Client: The target is Immunity protein 30 from Lachnospiraceae, possibly a single domain of it: MKYYKELTAAIISEDFYLTDEIISKIKTEDDSIEYVTMILTFMENNPDIDYGMPGPIVHYVEKYYQSGYEQLLHESVIRKPTVHTLWMFNRVINGSDKPEKEKYLSSLKEISNNIGNVGVIHI

The starting nanobody, numbered sequentially along its chain, is: QVQLQESGGGLVQAGGSLRLSCAASGSTISGYDVGWYRQAPGKQREFVAISMVVFDYFAGSVKGRFTISRDNAKNTVYLQMNSLEPEDTAVYYCNVDSIVFEYWGQGTQVTVSA

Consultant: Every structure and outcome here is a prediction, and none of it is measured.

Client: What does F55L do in the binder's CDR2?

Consultant: It is computed to be neutral, so the starting design remains the current lead. F55 rests against the target's L86 and I121, while leucine only grazes L86 and I123. This hydrophobic patch seems to tolerate a smaller nonpolar group.

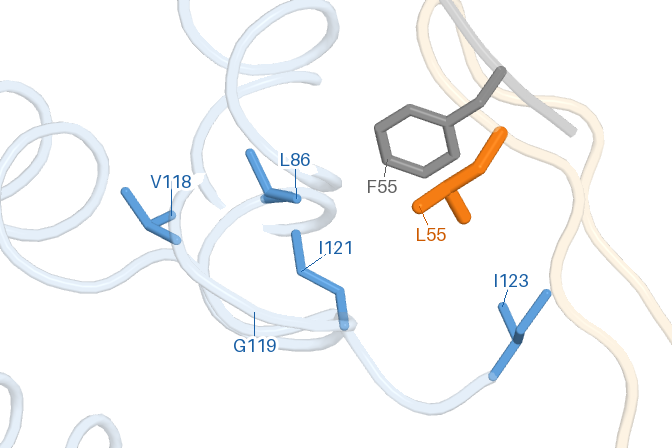
F55L near the target's L86, I121 and I123, with the old side chain gray, the new one orange and target residues blue. These views use one predicted model apiece and draw its polar contacts as dashes; only those that persist from model to model count as bonds in the text.

Client: And I99W, in CDR3?

Consultant: That is computed to be strongly unfavorable. I99 nestles among the target's E62, Y65, Y69, R91 and V92, with a backbone-to-backbone hydrogen bond to R91. With tryptophan, no reliable binding arrangement emerges, which suggests the site cannot accommodate a large, rigid ring.

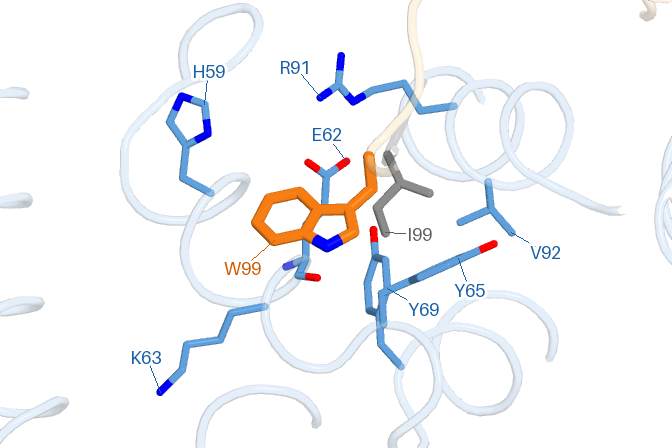
I99W with the target's E62, Y65, Y69, R91 and V92.

Client: What about V100W, next door?

Consultant: The substitution is computed to be unfavorable. Tryptophan keeps valine's contacts with the target's Y65 and G95 and adds a hydrogen bond to the G95 backbone. However, the binder's I99 loses target Y69 and its F101 loses target N94. CDR1 and CDR2 gain contacts, but the bulk may unsettle neighboring CDR3 residues.

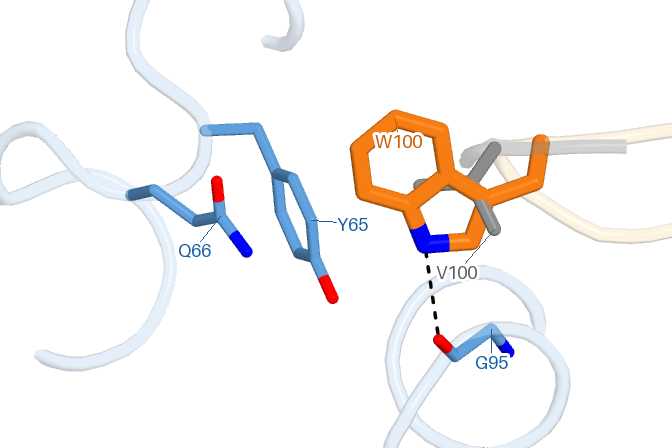
V100W beside the target's Y65 and G95.

Client: How does I99T+V100M fare?

Consultant: The pair is computed to be strongly unfavorable. The model cannot place the binder with confidence, so there are no new contacts to compare. Threonine puts a hydroxyl where isoleucine offers only hydrocarbon, and methionine is longer and more flexible than valine. Either or both could be responsible.

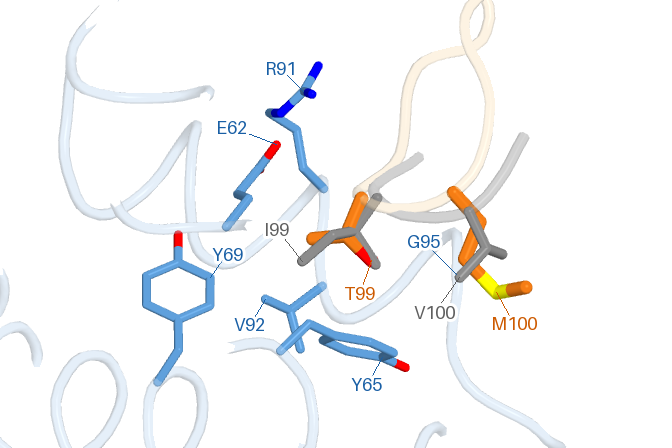
I99T+V100M among the target's E62, Y65, Y69, R91, V92 and G95.

Client: What happens with M52Y in CDR2?

Consultant: This design is computed to be unfavorable. Tyrosine touches the target's N90 just as methionine does, but the binder's V53 loses target L105 and its V54 loses target S112. A stiff ring may hold the rest of the loop away from the surface.

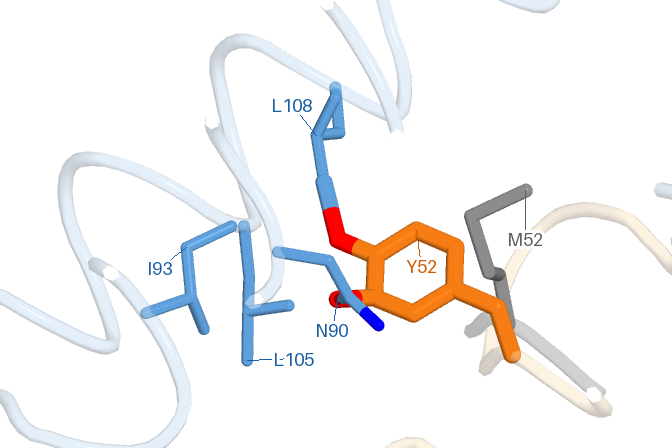
M52Y near the target's N90, L105 and L108.

Client: Back in CDR3, what of I99V?

Consultant: It is computed to make little difference, and the current lead stands. Valine gives up the target's Y69 but retains E62, Y65, R91 and V92, including the backbone bond to R91. A compact, branched, nonpolar side chain appears sufficient here.

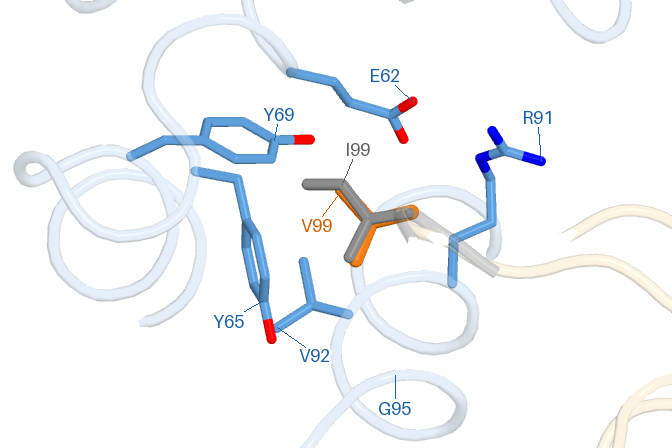
I99V with the target's E62, Y65, Y69, R91 and V92.

Client: And V54A in CDR2?

Consultant: That change is computed to be unfavorable. Valine meets the target's L108, K109 and S112, whereas alanine no longer reaches S112. In this version of the loop, the lost packing is a plausible cost.

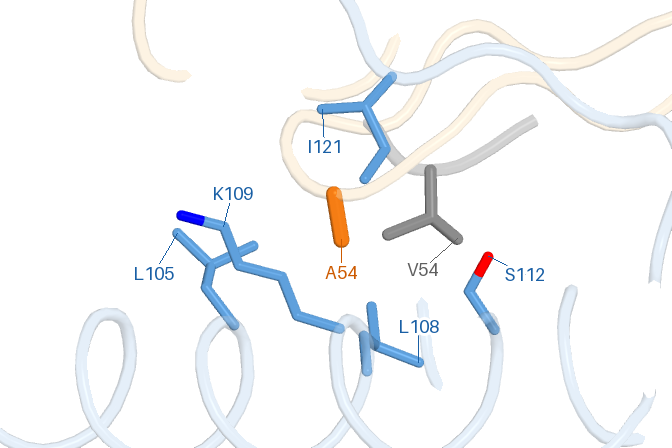
V54A facing the target's L108, K109 and S112.

Client: What does S98R do in CDR3?

Consultant: It is computed to be strongly unfavorable. Serine lies against the target's N94, and with arginine the prediction finds no dependable complex. The long side chain may lack room, or its positive charge may be unwelcome near the target's R91.

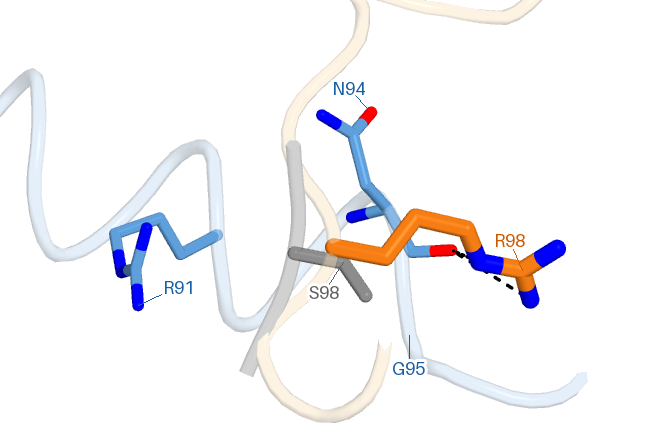
S98R near the target's R91, N94 and G95.

Client: How about D33I in CDR1?

Consultant: The effect is computed to be neutral, so it is not carried forward. Like aspartate, isoleucine touches the target's N90 and hydrogen-bonds to N94 through its own backbone, although the binder's I99 loses target V92. A backbone bond needs no particular side chain, and the negative charge seems dispensable.

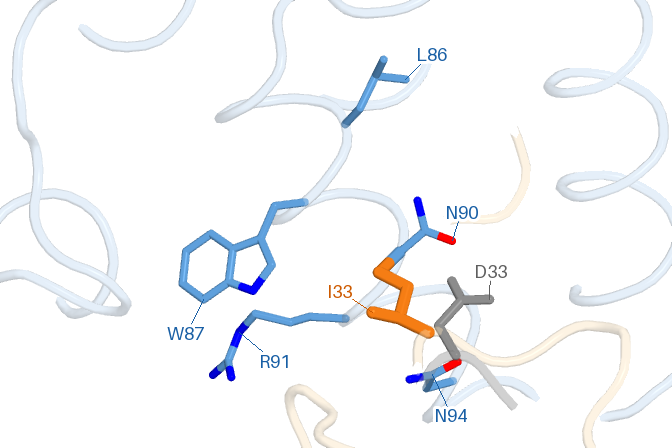
D33I beside the target's N90 and N94.

Client: What comes of V54I+Y57R in CDR2?

Consultant: Together they are computed to be favorable, and this design becomes the current lead. Y57 leans on the target's V83 and I123. Arginine keeps V83, trades I123 for target M53 and hydrogen-bonds to H84, a good use of its long stem and polar tip. I54 holds only L108 of valine's target partners. The new bond may help, but neither substitution is tested alone.

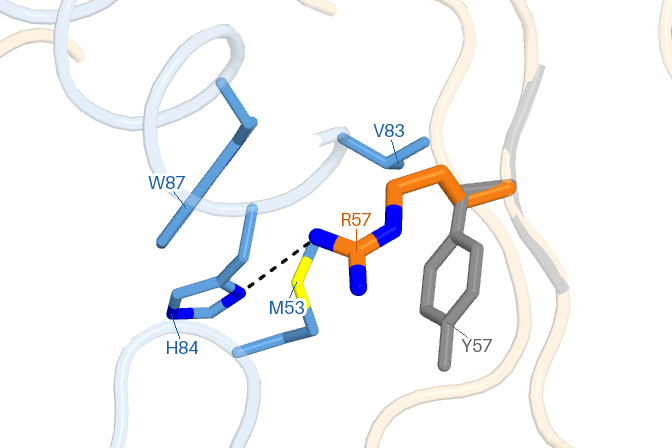
Y57R with the target's M53, V83 and H84, the old binder laid onto the new pose.

Client: What about adding F101W in CDR3?

Consultant: This is computed to be favorable, and the current lead now carries V54I+Y57R+F101W. Phenylalanine only brushes the target's N94, while tryptophan settles against it and hydrogen-bonds to its backbone. The indole offers a broader face and an NH donor that phenylalanine lacks, which probably explains the gain.

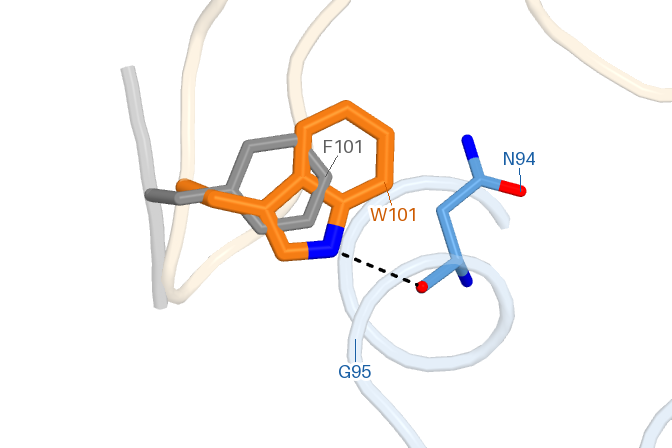
F101W next to the target's N94 and G95.

Client: And V100Q on that background?

Consultant: Glutamine is computed to be unfavorable. It keeps contact with the target's Y65 and hydrogen-bonds to it, but leaves G95, and the binder's W101 loses its bond to the target's N94 backbone. As with V100W, a larger side chain seems to gain locally at a neighbor's expense.

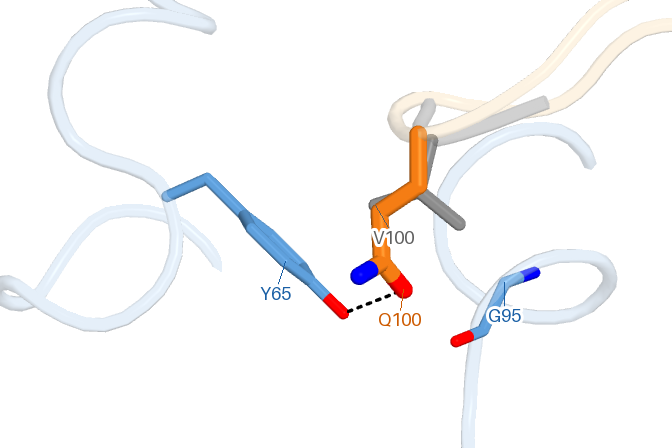
V100Q with the target's Y65 and G95.

Client: What does Y32S do in CDR1?

Consultant: It is computed to be neutral, leaving the current lead in place. Serine replaces tyrosine's packing against the target's N94 with a hydrogen bond. The binder's G31 and D33 gain backbone bonds to target N90, and its M52 reaches target L86. Meanwhile, D33 loses its earlier bond to N90, framework Y37 its bond to target M53, and I99 its packing with target R91. These changes may roughly cancel.

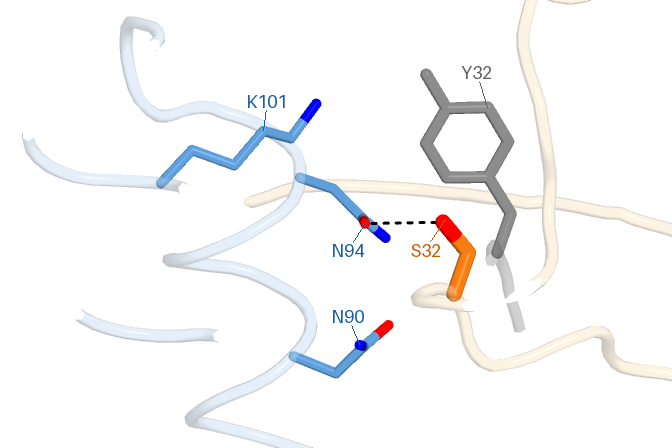
Y32S near the target's N90, N94 and K101.

Client: How does Y32F+I54A compare?

Consultant: Here too the result is computed to be neutral, and neither substitution is kept. Phenylalanine preserves the contact with the target's N94. I54 only skims the target's L108, S112 and I121 in the current lead, and alanine skims V120 instead. The binder's D97 loses its backbone bond to N94. Alanine may cost less than in V54A because position 54 is already loosely engaged, though Y32F could mask a loss.

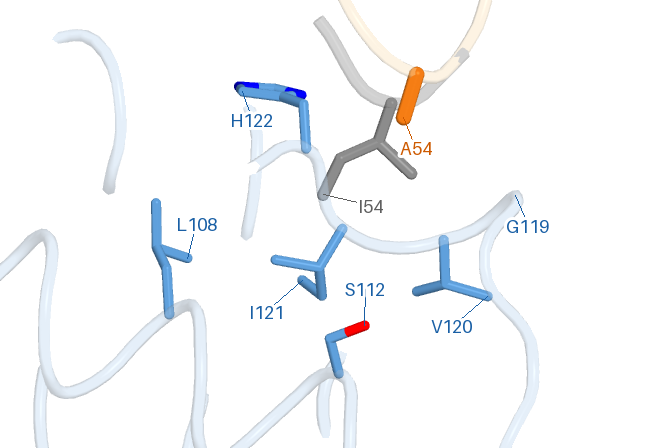
I54A near the target's L108, S112, V120 and I121.

Client: What about D33S?

Consultant: The design is computed to be unfavorable. Serine retains aspartate's packing and hydrogen bond with the target's N90 and adds a backbone bond to N94. Despite further gains elsewhere, the binder's Y37 and I50 let go of target M53, and its I99 loses the backbone bond to target R91. Since isoleucine is tolerated in the starting design, these losses seem a likelier cause than the missing charge.

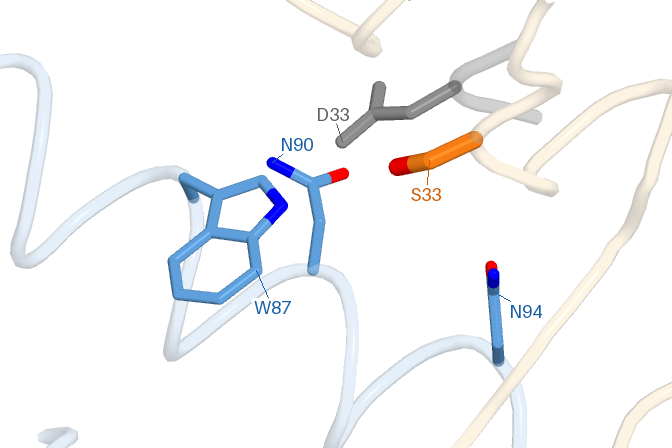
D33S beside the target's W87, N90 and N94.

Client: And D97L in CDR3?

Consultant: Leucine there is computed to be unfavorable. The backbone bond to the target's N94 survives, but aspartate's salt bridge with target R91 disappears, as does the bond from the binder's W101 to N94. New CDR1 and CDR2 contacts do not compensate, which suggests that R91 is best met by a negative charge.

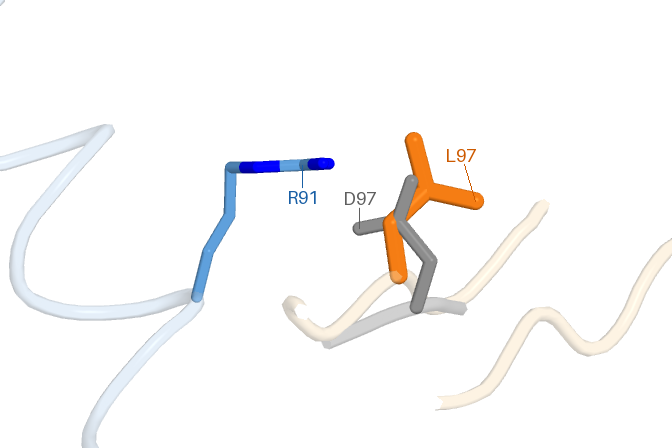
D97L opposite the target's R91.

Client: What happens with Y32G+D33T?

Consultant: The combination is computed to be strongly unfavorable. Glycine hardly reaches the target's N94, and threonine keeps a hydrogen bond to N90 without aspartate's packing. The binder shifts, gaining contacts with the target's W87 and L108, while its V100 leaves target G95 and its W101 loses the bond to N94. Glycine may loosen CDR1, but the two substitutions cannot be separated.

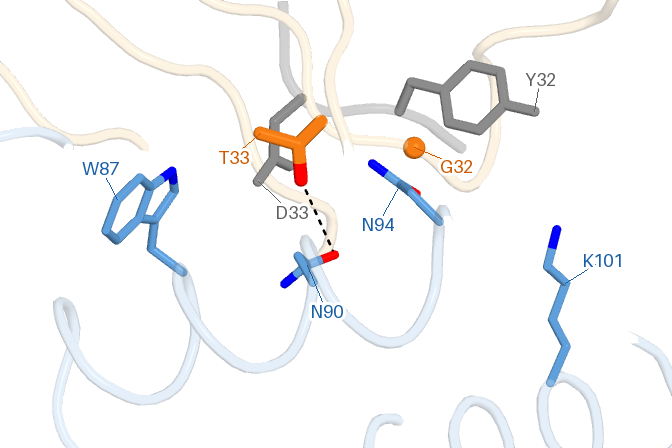
Y32G+D33T with the target's W87, N90 and N94.

Client: What does Y32K do?

Consultant: It is computed to be strongly favorable, and this design becomes the current lead. Lysine lies against the target's N94, as tyrosine does. The binder's G31 and D33 gain backbone bonds to target N90, and its M52 reaches target L86. D33's earlier bond to N90 goes, along with binder Y37's bond to target M53 and binder V100's contact with target G95. Y32S makes the same gains without benefit, so the contacts do not explain an improvement this large.

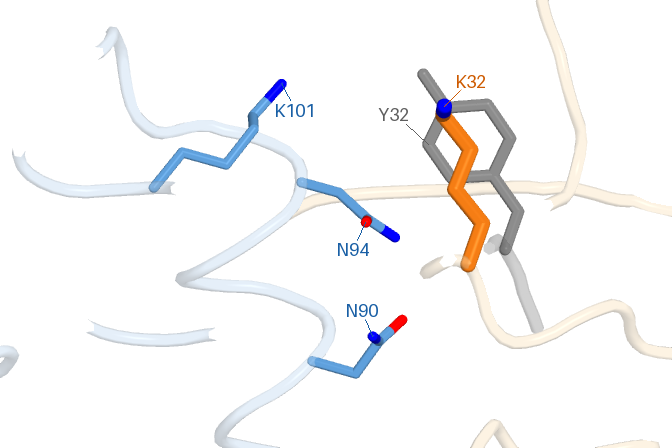
Y32K near the target's N90, N94 and K101.

Client: Which design is best overall?

Consultant: The one carrying Y32K+V54I+Y57R+F101W is computed to be far more favorable than the start, with a confidently predicted interface. Its sequence is: QVQLQESGGGLVQAGGSLRLSCAASGSTISGKDVGWYRQAPGKQREFVAISMVIFDRFAGSVKGRFTISRDNAKNTVYLQMNSLEPEDTAVYYCNVDSIVWEYWGQGTQVTVSA

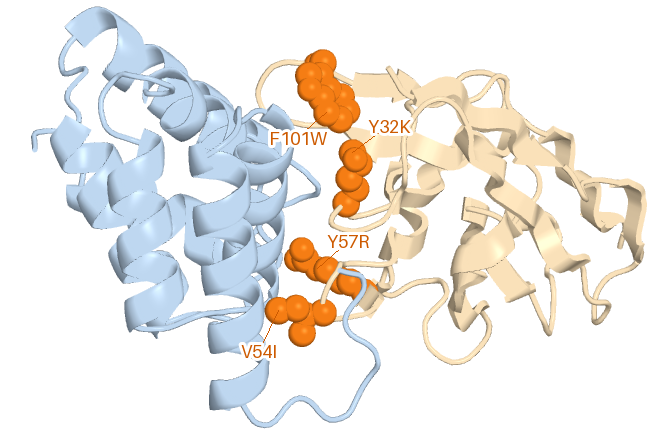
The whole final complex, with the target pale blue, the binder pale orange and the side chains that differ from the start as orange spheres.

Client: So what does this target want from a binder?

Consultant: The predictions favor a closely fitted CDR3 around the target's R91 and N94. That means aspartate at binder position 97 for the salt bridge, small serine at 98, isoleucine or valine at 99, compact valine at 100 against target Y65, and tryptophan at 101 against N94.

In CDR2, they favor flexible methionine at 52 and nonpolar side chains at 53 to 55, covering the target's V83, L86, W87, L108 and I121. Arginine at 57 reaches target H84, though its benefit is seen only together with isoleucine at 54. In CDR1, they favor lysine at 32 and aspartate over serine at 33, with the backbone bonding to target N90.

They disfavor arginine at 98, tryptophan at 99, larger side chains at 100, tyrosine at 52 and loss of the charge at 97, as well as the pairs I99T+V100M and Y32G+D33T. An added hydrogen bond is not predicted to help when neighboring residues lose their own contacts in exchange.